# Editing a nanobody against an ACT domain-containing protein

The target was an ACT domain-containing protein from unclassified candidate division KSB1.

Target sequence: MEKVQELFVILEDKPRALGELMKILSNNDVKILSIGVFVDSAKLIVNEPEETKKLLLSHNYAVEIRDVLKVQIDNSPKELAYITERIGHVGINISHAYGTTNARTNQLTLILDVADVKTALSLFS

Starting nanobody, numbered sequentially along the chain: EVQLVESGGGVVQPGGSLRLSCVASRIDVGSNMMAWYRQTPGNQRDWLATITSDGNINYADSVKGRFTVSRDNAKNTVYLQMNSLRPEDTALYYCRDVDRYYWGQGTLVTVSS

This is the structural model for those sequences.
């Protein structure tokens, strides 16, 4: 479990909004490590978060860098239940989560948006 | 619990001005990305303006040059100064704590002669 930086990008709810964002990132060789897309936003883990923020600001995107948790666990309901239950027990809200699996390793990678990243991280140190 | 309370809406003539306020409790407006949205009946909320925690400001094209977002951290308040108002600016205006997905109740702006 580690703290990582996430770009939170406001997207207008319009056709092509995501495609235009992706084109800017592609034209500037930004590597996307993780992506979550929602109705009014894109959440990105990228290789150079501060430089990518500057790039997107120059194209008039509203963007913020946020601390989030990256969790890698066995792809089992037991492990996910343990992690989320322990965070909840100390009263830390999980507002958003997105993730992917690796079929070769049977691991689940999650990005967790929690109210108190520092305290949540200390639970698993 | 986090609360956002918008105020300053009202009826104004075309070309007029209004200043909206959003008073926050239990969050610091200076430490969060704060935004203004508006909504007309039957439509989704439209993004208008954002001020980030480090002070970067962005506007939607439809309001750029007419609206100004600002904040006063000592009063824990975000403002939307609206100038050169048009009938199409008539809407319910919302303040939002974007990072934590909190919304205010909205304040109504009506632009009519």
């Amino acid at each position: 479990m580690e703290k990582v930086q996430e770009l939170f990008v406001i997207l207008e709810d319009k056709p092509r909004a995501l495609g235009e964002l992706m084109k800017i990132l592609s034209n500037n060789d930004v590597k996307i490590l993780s992506i979550g897309v929602f109705v009014d936003s894109a959440k990105l883990i990228v290789n150079e978060p501060e430089e990518t923020k500057k790039l997107l600001l120059s194209h008039n995107y509203a963007v913020e860098i946020r601390d989030v948790l990256k969790v890698q666990i066995d792809n089992s309901p037991k492990e996910l239940a343990y992690i989320t239950e322990r965070i909840g027990h100390v009263g830390i809200n999980i507002s958003h989560a997105y993730g992917t699996t690796n079929a070769r390793t049977n691991q689940l990678t999650l990005i967790l948006d929690v109210a108190d990243v520092k305290t949540a991280l200390s639970l698993f140190s | 619990e986090v609360q956002l309370v918008e105020s300053g809406g009202g009826v104004v003539q075309p070309g007029g001005s209004l200043r909206l306020s959003c008073v926050a409790s239990r969050i610091d407006v200076g430490s969060n990305m704060m935004a203004w949205y508006r909504q007309t009946p039957g439509n989704q909320r439209d993004w208008l303006a954002t001020i980030t925690s480090d002070g970067n400001i962005n506007y939607a094209d439809s309001v750029k040059g007419r609206f100004t977002v600002s904040r006063d951290n000592a009063k824990n308040t975000v403002y939307l100064q609206m100038n050169s108002l048009r009938p199409e600016d008539t809407a319910l205006y919302y303040c939002r704590d974007v990072d934590r997905y909190y919304w205010g109740q909205g304040t109504l702006v009506t632009v009519s002669s």

All structures and binding effects here are predictions, which only experiments could confirm.

## CDR2 and CDR3 against the target's strands

The first step, S53A in the nanobody's CDR2, was computed to be unfavorable. The serine had hydrogen-bonded to target E64 through both backbone and side chain. Alanine lacks the hydroxyl, which may explain the result, but the complex could not be modelled reliably. The starting design remained the current lead.

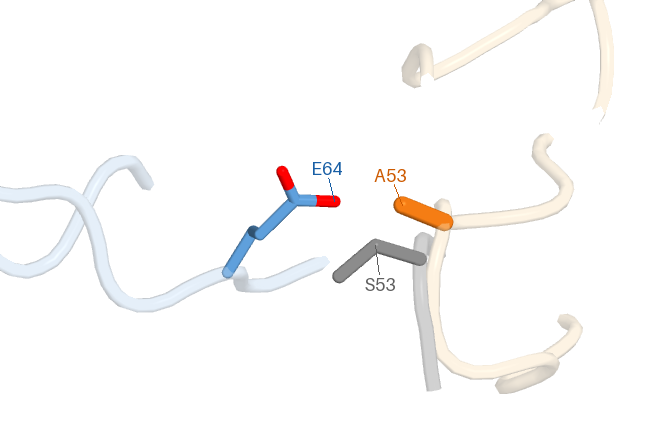
Binder edit S53A beside target E64, with the old side chain in gray, the new one in orange and the target in blue. Each close-up shows one of several predicted models, with close polar atoms joined by dashes; the discussion ignores those that don't recur across predictions.

Pairing R100G with Y101F in CDR3 was also computed to be unfavorable. Glycine removed a positive charge near target R66. Phenylalanine packed more widely around target F8 and H96, but gave up the tyrosine's hydrogen bond to target K43. Binder S53 also lost its backbone bond to target E64. Neither edit could be blamed alone.

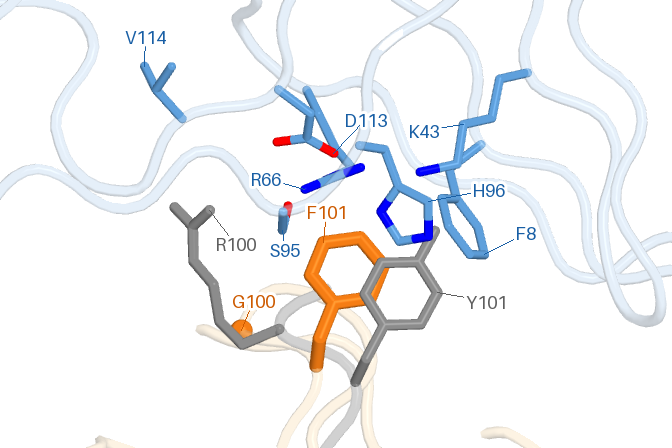
Binder edits R100G and Y101F near target F8, K43, R66 and H96.

V98P, in CDR3, was computed to be favorable and gave a new current lead. Like valine, proline packed against target F8 and I10. Next door, binder D99 gained a salt bridge to target K43 and a hydrogen bond to target H96, although binder Y101 lost its bond to that lysine. Proline's ring restricts the backbone and may have held the loop in a useful shape.

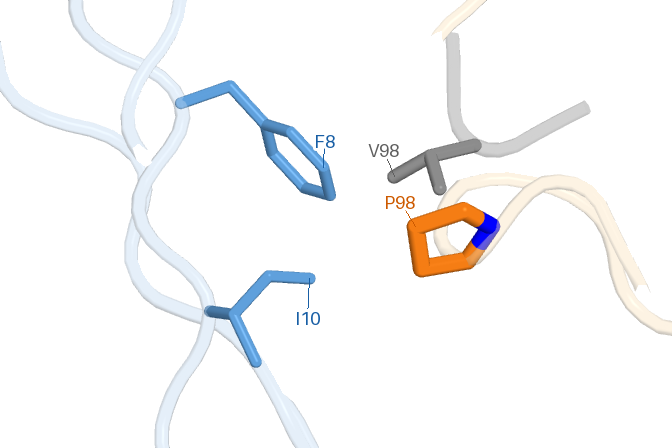
Binder edit V98P with target F8 and I10.

The next step combined N56K in CDR2 with Y101E in CDR3, and was computed to be unfavorable. Binder N56 had rested against target L57, while binder Y101 had only grazed target F38 and H96. Neither charged replacement found a lasting contact, so the pair apparently shed packing without compensation.

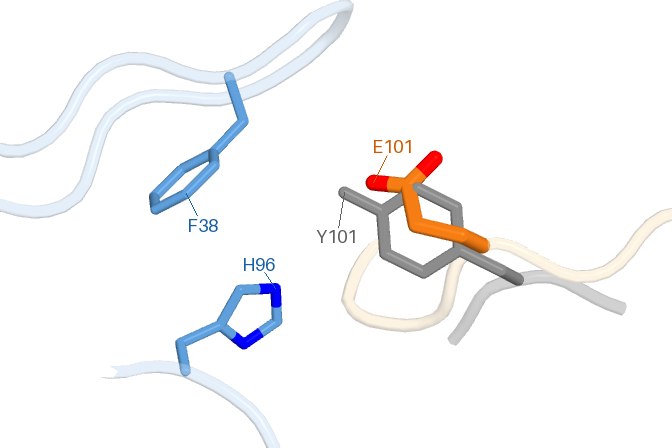
Binder edit Y101E near target F38 and H96.

For P98A, the computed effect was unfavorable. Alanine still touched target F8 but no longer reached target I10, and binder D99 lost its links to target F8, K43 and H96. This supported the idea that proline supplied both nonpolar bulk and loop shape, and it stayed in the current lead.

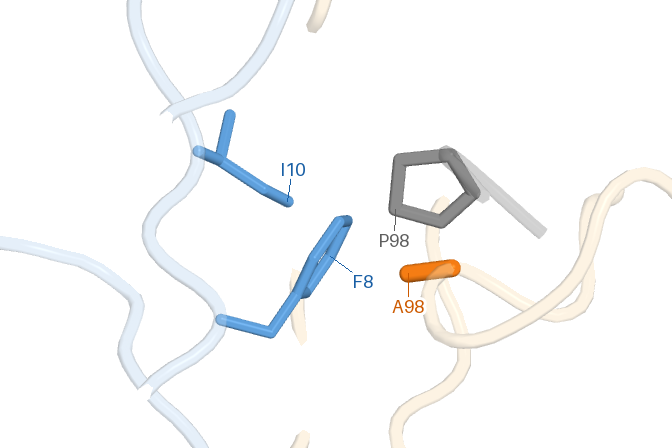
Binder edit P98A with target F8 and I10.

## Binder position 58 and the target loop at N60

S31K in CDR1 and N58T in CDR2 were together computed to be favorable, and both entered the current lead. Binder position 31 had no persistent target contact before or after. At position 58, threonine traded hydrogen bonds to target N60 and the Y61 backbone for packing against target N60, Y61 and A62. Binder K64 also gained a hydrogen bond to target N60. The contacts pointed toward threonine as the cause, but the edits were not tested separately.

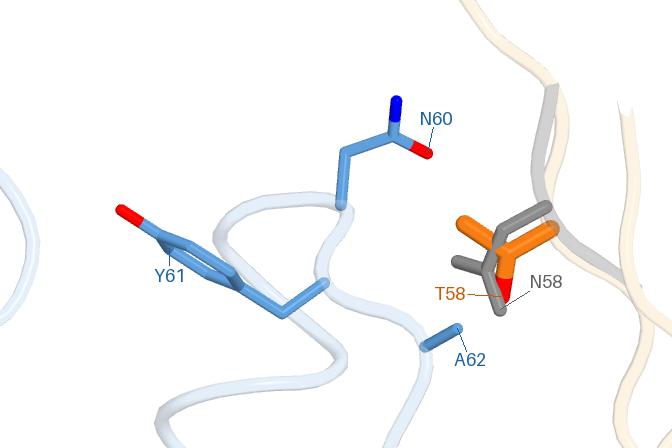
Binder edit N58T beside target N60, Y61 and A62.

T58H was computed to be unfavorable. Of the threonine's partners, histidine retained only target A62, and binder Y59 and K64 both lost hydrogen bonds to target N60. The larger ring probably fitted less well against this loop.

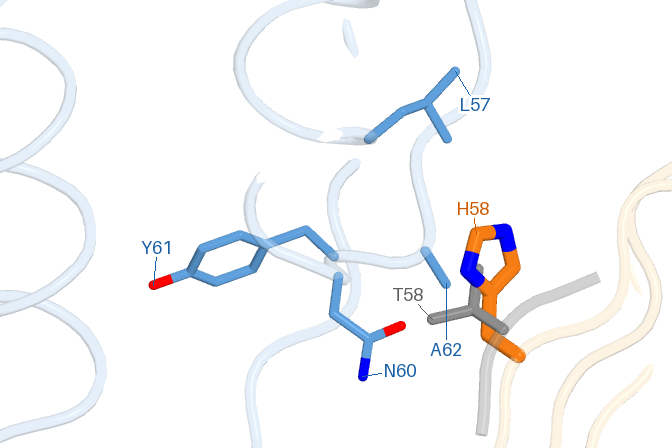
Binder edit T58H near target L57, N60, Y61 and A62.

## CDR2 and the base of CDR3

Two CDR2 edits, T50N and S53T, were computed to be about neutral together, leaving the current lead unchanged. Asparagine preserved the packing on target I10 and A62. Threonine, which has a hydroxyl like serine, kept the hydrogen bonds to target E64 and added packing there. Binder W47 gained contacts with target E12, yet no net benefit emerged.

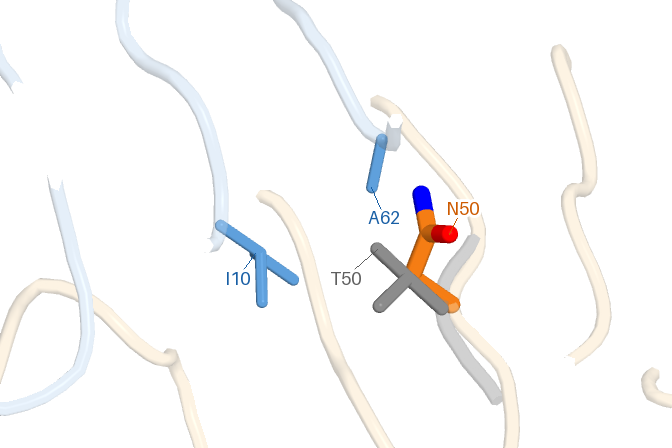
Binder edit T50N with target I10 and A62.

When S53T was instead paired with N56R, the step was computed to be unfavorable. Arginine still packed on target L57, but this time threonine lacked the backbone hydrogen bond to target E64. Since S53T had been tolerated in the previous pair, arginine was the likelier culprit, perhaps because it brought a positive charge near target K53.

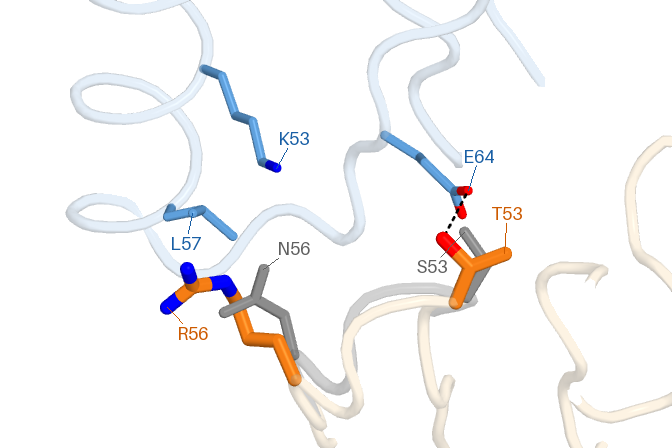
Binder edits S53T and N56R near target K53, L57 and E64.

At the base of CDR3, R96Q was computed to be unfavorable. The arginine had formed a salt bridge with target D40, whereas the shorter, uncharged glutamine held no contact. Binder D99 also lost its salt bridge to target K43, and some CDR2 packing disappeared, suggesting that the arginine helped seat the wider interface.

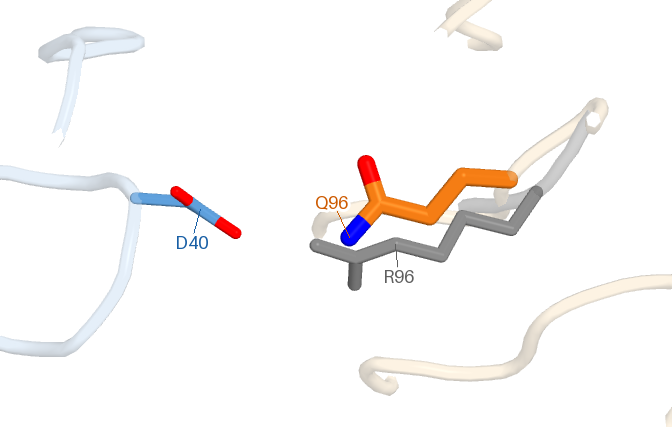
Binder edit R96Q beside target D40.

Back in CDR2, T58P was likewise computed to be unfavorable. Proline touched target N60, Y61 and A62, just as threonine had, but binder K64 lost its hydrogen bond to target N60. The backbone restriction that seemed useful at position 98 may have been awkward here.

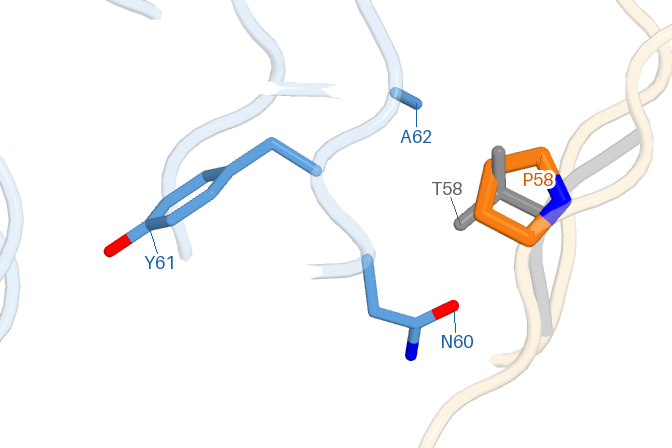
Binder edit T58P beside target N60, Y61 and A62.

The nearby edit D54S had an unfavorable computed effect. The aspartate had formed a salt bridge with target K53 while lying close to the like-charged target E64. Serine merely brushed that glutamate, so losing the attraction apparently outweighed any relief from repulsion. The current lead kept its aspartate.

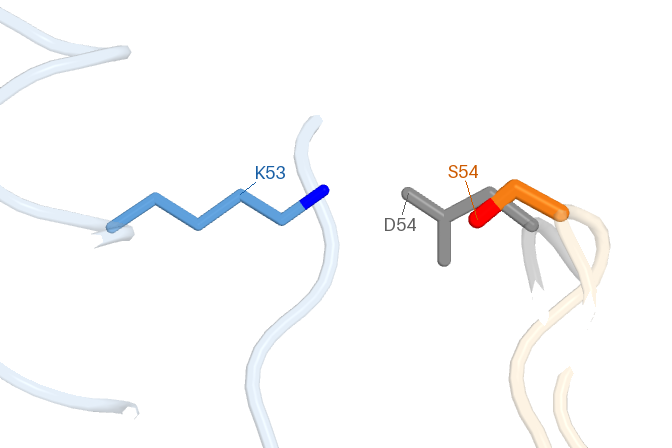
Binder edit D54S beside target K53.

## CDR3 around target F8 and R66

D99Y was computed to be roughly neutral and was not carried forward. The aspartate had formed salt bridges with target K43 and R66, but also sat near the negative target D113. Tyrosine packed against these residues and target F8, and hydrogen-bonded to target E6 and H96. The broader contact may simply have offset the lost salt bridges.

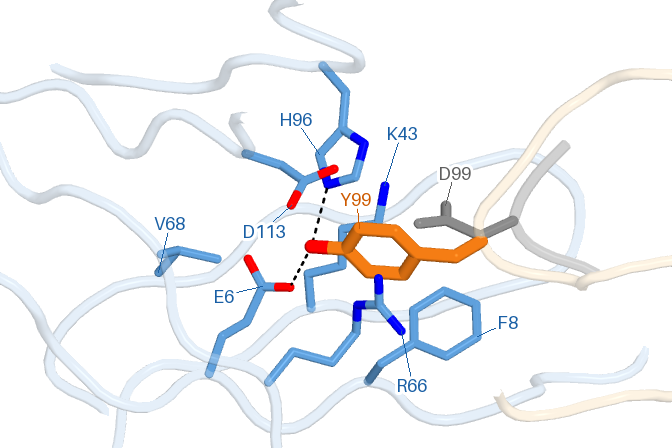
Binder edit D99Y among target E6, F8, K43, R66, H96 and D113.

D99I was computed to be favorable, and it joined the current lead. Isoleucine gave up the aspartate's salt bridges and hydrogen bond, and packed against target F8, E64 and R66. As with tyrosine, the charge conflict with target D113 vanished and binder Y101 regained its bond to target K43. Isoleucine's advantage may therefore have come from a snugger fit against the phenyl ring and the nonpolar stems of the charged side chains.

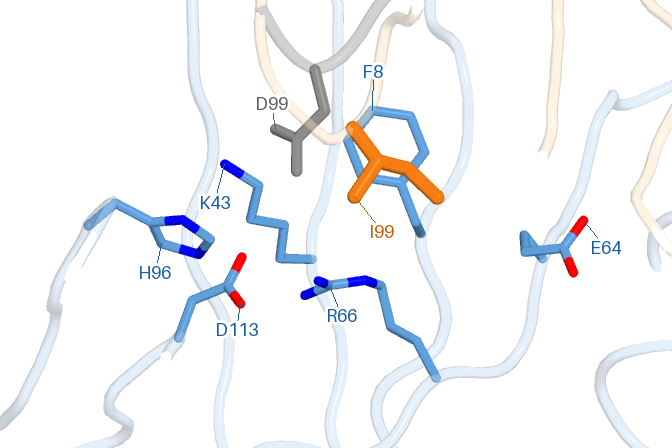
Binder edit D99I among target F8, K43, E64, R66, H96 and D113.

With Y101L, the computed effect was close to neutral. Leucine exchanged the tyrosine's hydrogen bond to target K43 for packing on target H96, suggesting that this bond was replaceable. Tyrosine stayed in the current lead.

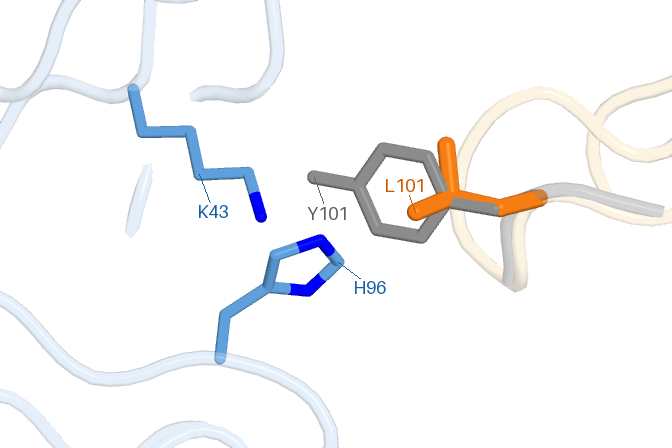
Binder edit Y101L near target K43 and H96.

## The surface around target I10, A62 and E64

T50S in CDR2 was also computed to be about neutral and was not adopted. Without threonine's methyl group, the packing on target I10 and A62 dwindled to a light touch. That packing seemed to contribute little.

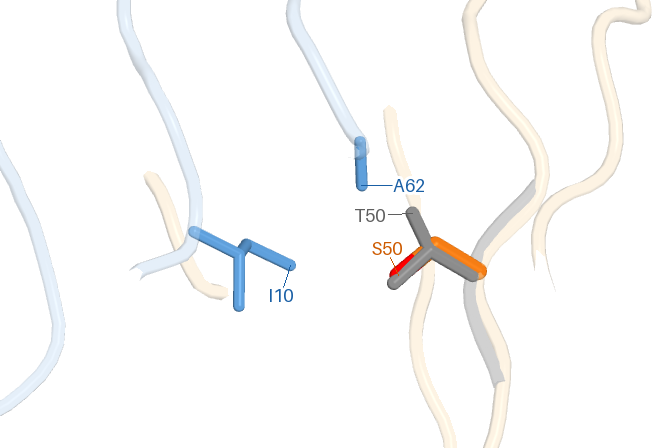
Binder edit T50S with target I10 and A62.

Combining T58N with I99E was computed to be strongly unfavorable. Asparagine restored its hydrogen bonds to target N60 and the Y61 backbone. Glutamate formed a salt bridge with target R66, but lost isoleucine's packing on target E64, and binder Y101 lost its bond to target K43. Returning a negative charge to this partly acidic site may have been costly, though either edit could have contributed.

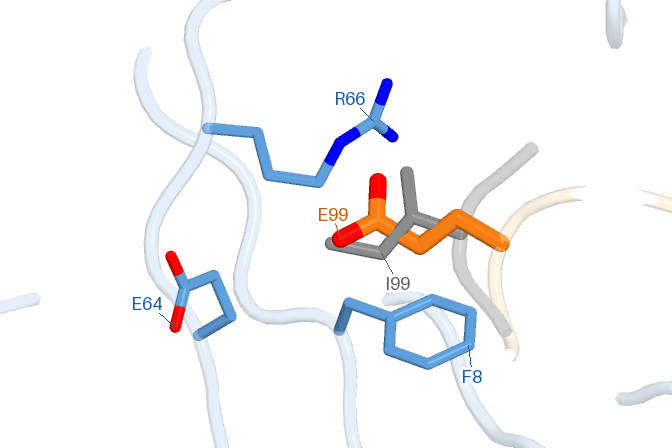
Binder edit I99E near target F8, E64 and R66.

M33H in CDR1, together with N56L in CDR2, was computed to be strongly unfavorable. The methionine had spanned target F8, I10, A62, V63 and E64, and the asparagine had touched target L57. A rigid, polar histidine would plausibly fill the methionine's place poorly. However, no trustworthy binding arrangement was predicted, so the new contacts and each edit's share remained uncertain.

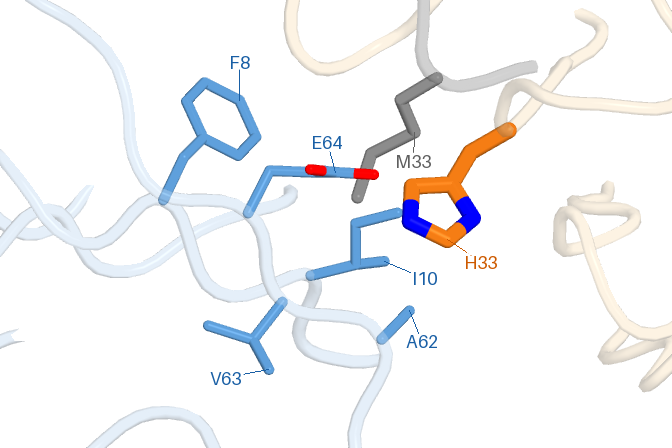
Binder edit M33H with target F8, I10, A62, V63 and E64.

## What this target wants from a binder

The best design carried S31K, N58T, V98P and D99I. It was computed to be far more favorable than the starting nanobody, and its interface was modelled with confidence.

Final sequence: EVQLVESGGGVVQPGGSLRLSCVASRIDVGKNMMAWYRQTPGNQRDWLATITSDGNITYADSVKGRFTVSRDNAKNTVYLQMNSLRPEDTALYYCRDPIRYYWGQGTLVTVSS

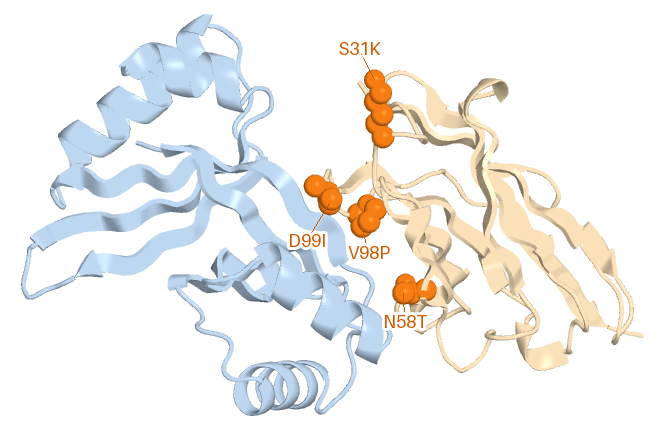
The final complex, with the target in pale blue, the binder in pale orange and the side chains that differ from the start as orange spheres.

The predictions favored nonpolar cover over target F8 and I10 and the neighboring strand surface. Binder M33, P98 and I99 supplied it, with help from framework W47. Proline did better than valine or alanine at position 98, and isoleucine did better than aspartate or tyrosine at position 99.

Around this patch, the predictions favored a few specific polar partners: binder R96 for target D40, binder D54 for target K53, and a small hydroxyl side chain at binder position 53 for target E64. A compact threonine at binder position 58 suited the loop at target N60, while binder positions 50 and 101 allowed some variation.

The edits to avoid, on these predictions, were those that removed the salt bridges at binder positions 54 and 96, stripped the hydroxyl from position 53, or put histidine or proline at position 58. Positive residues at binder position 56, histidine at 33 and glutamate at 99 or 101 were also suspect, though each appeared only alongside another edit.